Interviewer: The site on the multiple antibiotic resistance protein MarR from Pelagimonas mixes greasy helical surface with charged side chains and polar loops. How does a nanobody cover the first while accommodating the rest?

The target sequence: MKTSKIAQPMPLPIGSLLHHLARRIETETSEALCDINLPLREFSLLIRLSVHPGLCQRDYAEQLAVDVSTFGRMVDRLVHQGLLERRNMPVDRRSKSLRLLPAGQDRLAAGYVHVAAVEKRVLAPLPPDQQQTFRTMLGLLSPPQDG

The starting nanobody: QVQLVESGGGPVEAGGSLRLSCAASGRTSSAMAMAWFRQAPGKEREFLSVLLWYSGSASIADSVKGRFTMSRDPAKITVYLQMNGLKPEDTAVYYCAARPIVYYNGYPDPSEYDDWGQGTQVTVSS

Designer: It must match both shape and polarity. All structures and outcomes here are computed, and none has experimental support. Numbering runs sequentially along each chain, without an antibody scheme. The starting design is our first reference, and every variant builds on the current one.

Interviewer: What happens with Y54F in CDR2 and I101V in CDR3?

Designer: A large predicted loss. In the reference, Y54 lies against target Y112, V115 and A116 and hydrogen-bonds to E119, while I101 also meets target Y112. The variant has no reliable pose. Losing a hydroxyl or a methyl could each matter.

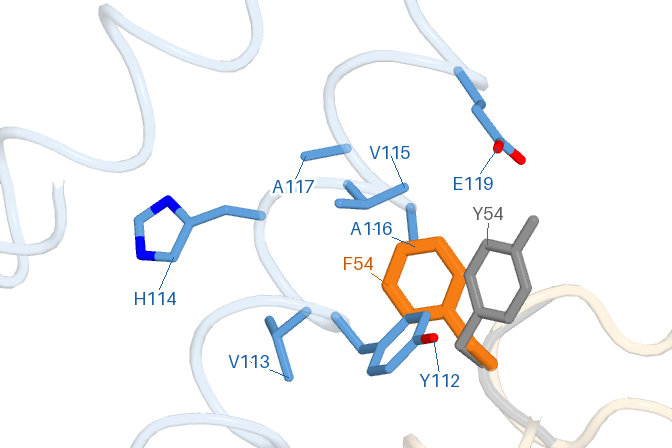
Y54F overlaid on the earlier pose near target Y112, V115, A116 and E119, with the old side chain gray, the new orange and target residues blue. Here and below, any dashes link polar atoms that lie close in one sampled model; the text counts only contacts that most of the models share.

Interviewer: And S29D in CDR1, with Y54L and Y104F?

Designer: That falls far behind in the prediction. S29 only grazes target A109, but Y54 bonds to E119, and CDR3's Y104 rests on target V51 and H52. Both hydroxyls go and a charge arrives. With no convincing placement, I can't apportion blame.

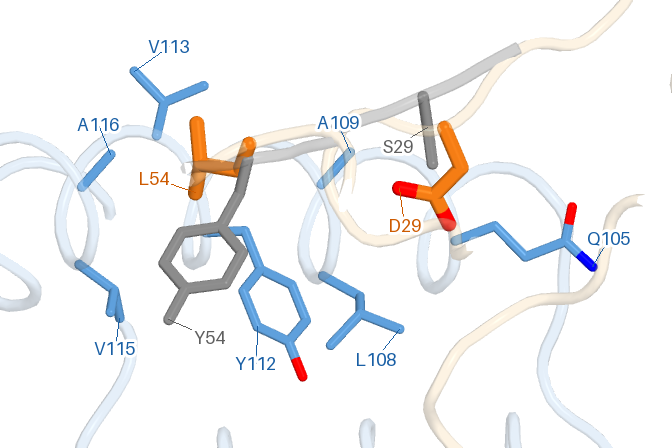
Y54L and S29D overlaid on the earlier pose near target A109, Y112, V115 and A116.

Interviewer: What about I101L, Y104G and N105G, all in CDR3?

Designer: The variant underperforms badly in silico and finds no settled pose. N105 only brushes target P144, but Y104 covers V51 and H52. Adjacent glycines remove that cover and may loosen the loop, while leucine reshapes the side chain facing target Y112.

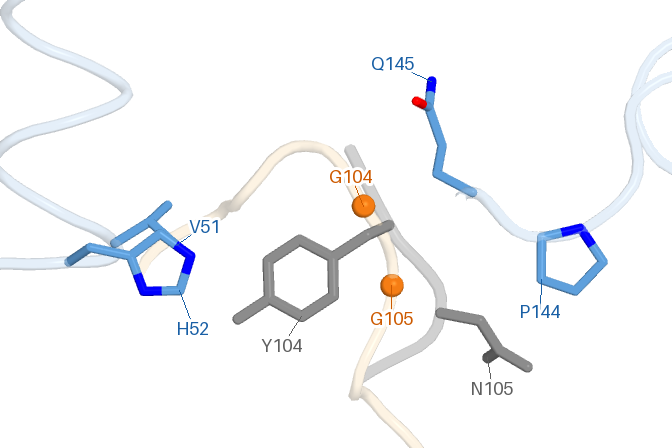
Y104G and N105G overlaid on the earlier pose near target V51, H52, P144 and Q145.

Interviewer: V102Y alone?

Designer: It is predicted to bind much more weakly. The binder's V102 sits against target V51, and with tyrosine the docking becomes uncertain. The ring is probably too bulky there.

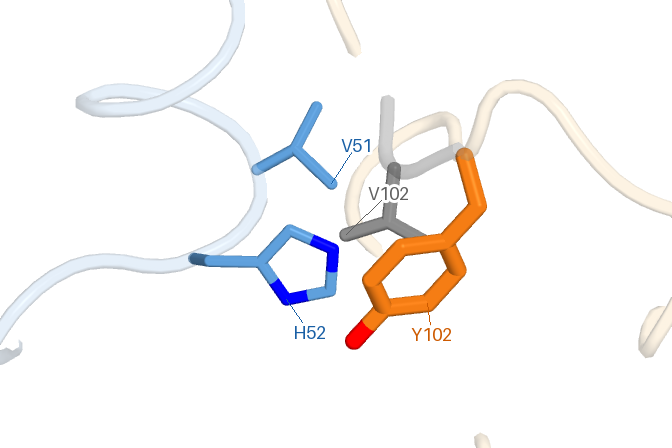
V102Y beside target V51 and H52.

Interviewer: How does S111D, further along CDR3, fare?

Designer: It comes out ahead in the prediction and becomes the reference. Neither serine nor aspartate holds a steady contact with the target, so direct contacts don't explain the gain.

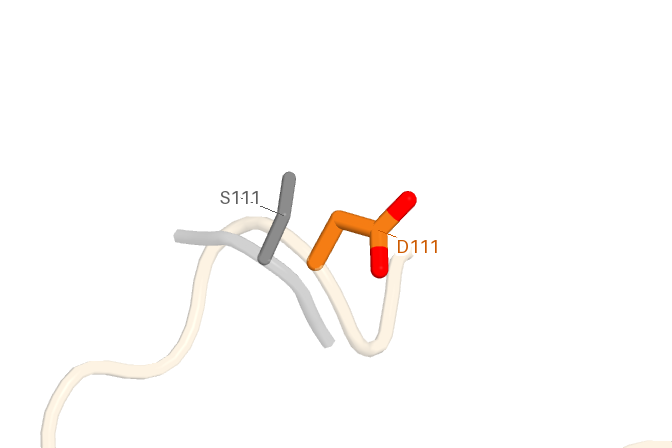
S111D, with no target residue close enough to draw.

Interviewer: Then S55D in CDR2, with Y104V?

Designer: Far inferior by the score. S55 skims target E119 and R135, and Y104 now lies against V51, H52 and G147. The swaps put an acid near both charges and remove a ring, but no trustworthy pose shows which matters.

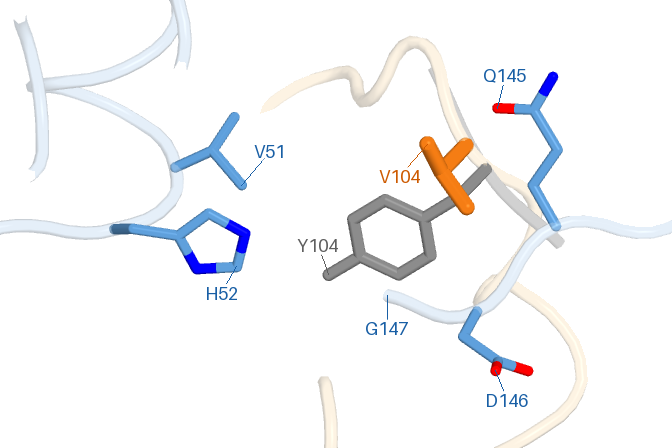
Y104V overlaid on the earlier pose near target V51, H52 and G147.

Interviewer: Suppose Y104V goes with V102T.

Designer: That underperforms in silico. T102, similar in shape to valine, keeps target V51, while V104 exchanges the ring's contacts for Q145. The binder's Y103 gains contact with target V51 and R48, including a hydrogen bond to R48, but loses its bond to target Y112.

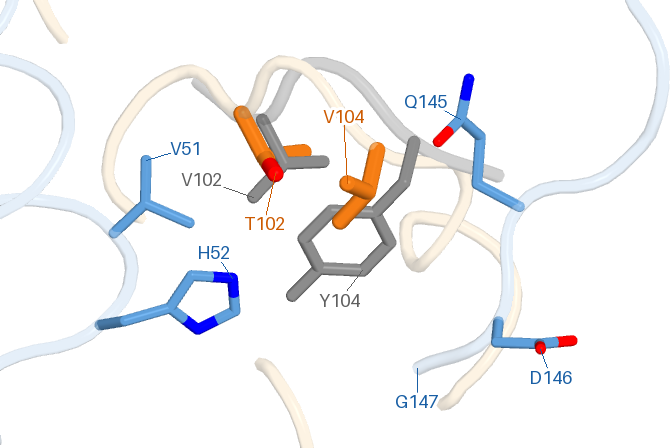
Y104V and V102T near target V51, H52 and Q145.

Interviewer: And Y104V by itself?

Designer: Also a predicted loss. Valine gives up target V51, H52 and G147 and hardly reaches P144 and Q145. In this background, the smaller side chain seems not to make up for the lost surface.

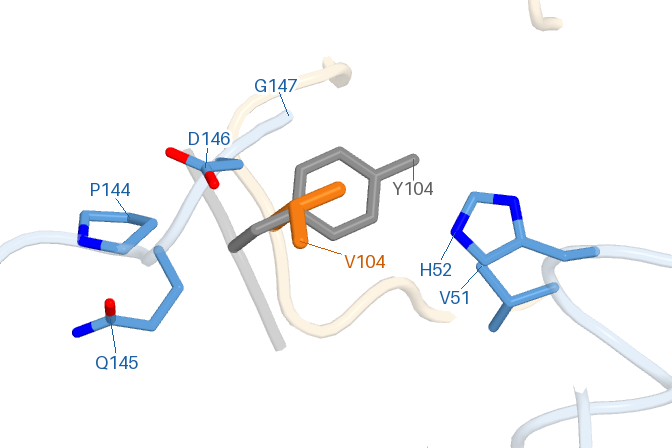
Y104V near target V51, H52, P144, Q145 and G147.

Interviewer: What do I101L, Y103S and Y104G do?

Designer: They are far inferior by the score, with no dependable pose. In the reference, Y103 touches target I47 and bonds to Y112, which I101 also meets, and Y104 covers V51, H52 and G147. Removing both rings plausibly strips too much from the loop.

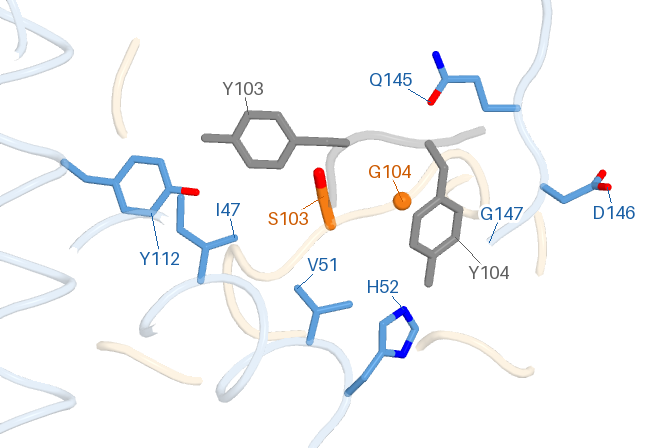
Y103S and Y104G overlaid on the earlier pose near target I47, V51, H52 and Y112.

Interviewer: P100Y with I101K?

Designer: The pair lands far behind in the prediction. P100 rests on target S50 and I101 on Y112, and the variant's placement is unresolved. Losing proline's rigidity or putting a charge at a hydrophobic contact could each be costly.

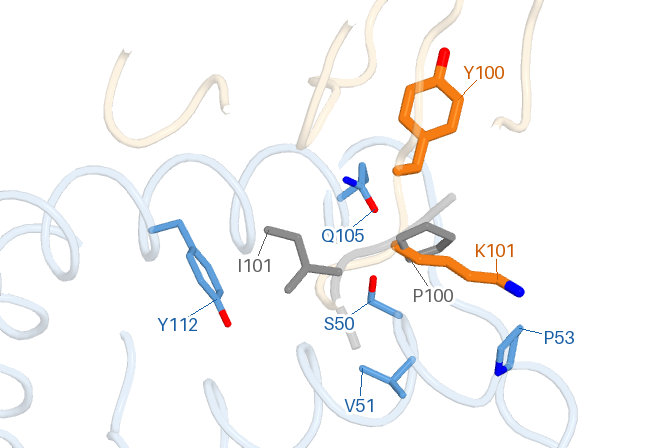
P100Y and I101K near target S50 and Y112.

Interviewer: How about P100Q and Y104N?

Designer: Predicted binding is much weaker, and no clear pose emerges. Polar amides replace the rings that meet target S50 and the V51, H52 and G147 patch. Proline may help shape CDR3, but it never changes alone.

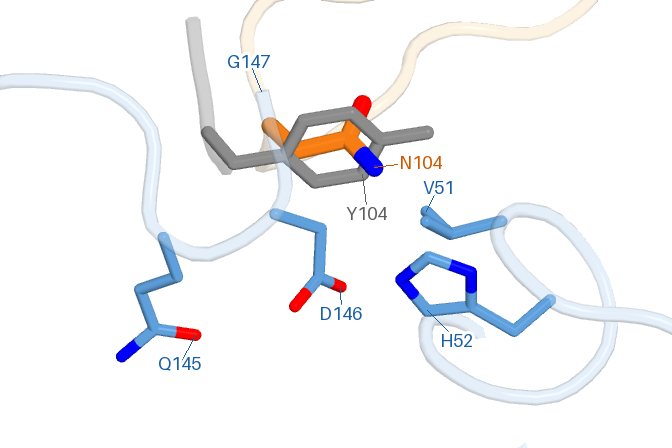
Y104N near target V51, H52 and G147.

Interviewer: Now V102T and Y104V together with E112K in CDR3?

Designer: This variant outperforms the reference in silico, and all three swaps carry forward. T102 keeps target V51, V104 moves to Q145, and Y103 loses its bond to target Y112. The same pair falls behind without E112K, so that swap makes the difference. Yet neither glutamate nor lysine there steadily touches the target. The charge reversal might act through loop conformation or overall electrostatics.

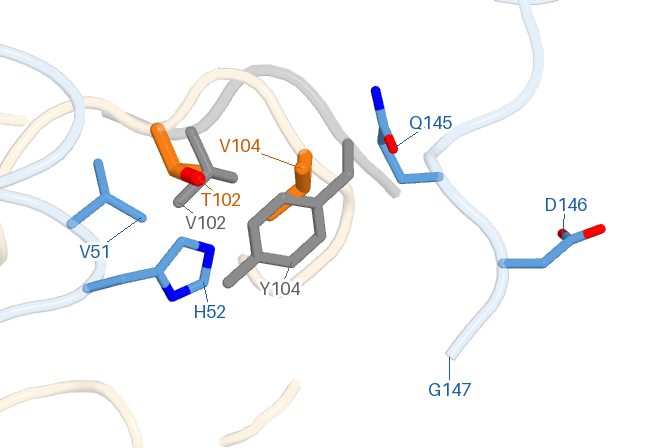
Y104V and V102T near target V51, H52 and Q145.

Interviewer: What of S30A in CDR1 plus S55D?

Designer: A predicted gain, making this the reference. A30 gives up serine's hydrogen bond to the backbone of target A109 and only grazes that helix. D55 forms a salt bridge with target R135, though it also sits near the like-charged E119. The binder's N105 gains a bond to the backbone of target P144 and contact with Q145. The bridge may help, but neither swap is isolated, and S55D also appears in an earlier predicted loss.

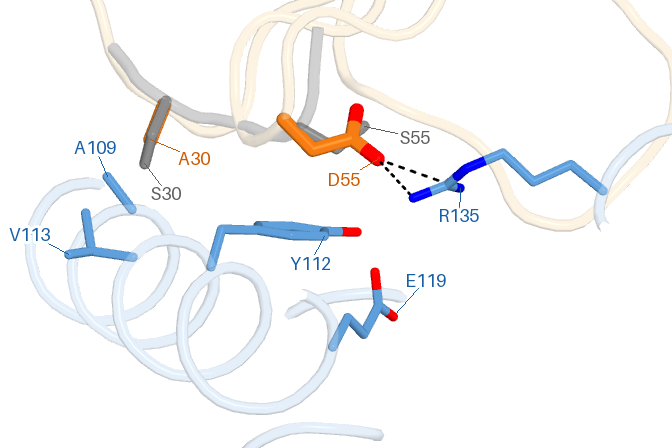
S30A and S55D near target A109, Y112, E119 and R135.

Interviewer: And A31F, also in CDR1?

Designer: It underperforms heavily in silico. A31 tucks against target L108 and Y112, whereas phenylalanine yields no credible pose. That spot likely has room for little more than a methyl.

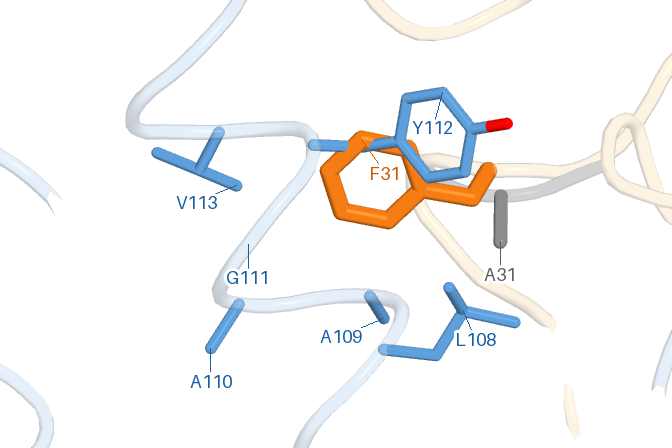
A31F overlaid on the earlier pose near target L108 and Y112.

Interviewer: I101L with N105G?

Designer: A large loss in the prediction. L101 still meets target Y112, but G105 merely brushes G147. The binder's N105 lies along target P144 and Q145 and hydrogen-bonds to both backbones and to D146, and all that disappears. Y103 gains contact with target Y112, but A31 loses L108, and Y54 loses Y112 and V115. I suspect the missing asparagine, though leucine may contribute.

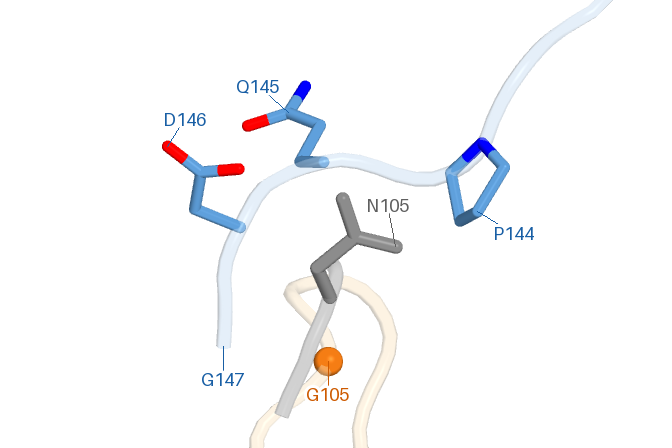
N105G beside target P144, Q145, D146 and G147.

Interviewer: What about D55L and S57T in CDR2?

Designer: Inferior by the score. L55 touches target A116 and R135 and avoids repulsion from E119, but forfeits the salt bridge. T57 grazes target Q132 where serine grazes R135. The binder's R27 gains contact with target P102, while N105 loses its P144 bond and its packing against Q145. Pairing charges may be worth more here than adding hydrophobic surface.

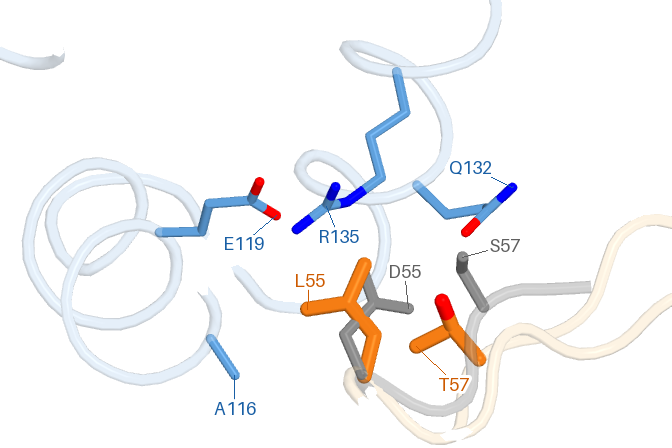
D55L and S57T near target A116, E119, Q132 and R135.

Interviewer: Which design is best overall?

Designer: The one carrying S30A, S55D, V102T, Y104V, S111D and E112K. It is far superior to the start by the score, with a confidently predicted interface.

Its sequence: QVQLVESGGGPVEAGGSLRLSCAASGRTSAAMAMAWFRQAPGKEREFLSVLLWYDGSASIADSVKGRFTMSRDPAKITVYLQMNGLKPEDTAVYYCAARPITYVNGYPDPDKYDDWGQGTQVTVSS

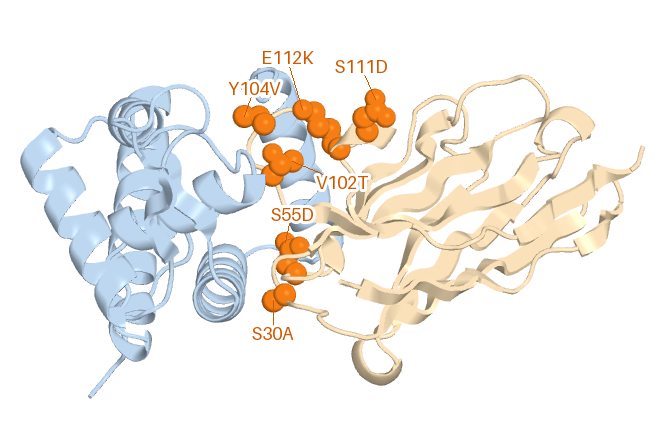
The final complex, with the target pale blue, the binder pale orange and side chains that differ from the start as orange spheres.

Interviewer: So what does this target want from a binder?

Designer: The predictions favor a hydrophobic cluster around target Y112: a small A31, a branched I101, and Y54, whose hydroxyl reaches target E119. They favor charged partners nearby, with binder R27 pairing with target D106 and binder D55 with target R135.

In CDR3, the favored arrangement puts P100 on target S50, a compact T102 on V51, aromatic Y103 across I47, R48 and V51, and N105's amide along the target's P144 to D146 tail. Valine at binder position 104 comes out ahead only in designs with E112K, which, like S111D, helps without steady contact.

The predictions disfavor bulky rings at binder positions 31 and 102. Variants that replace Y54 or P100, or put glycine into CDR3, also fall far behind, though those swaps always come with others.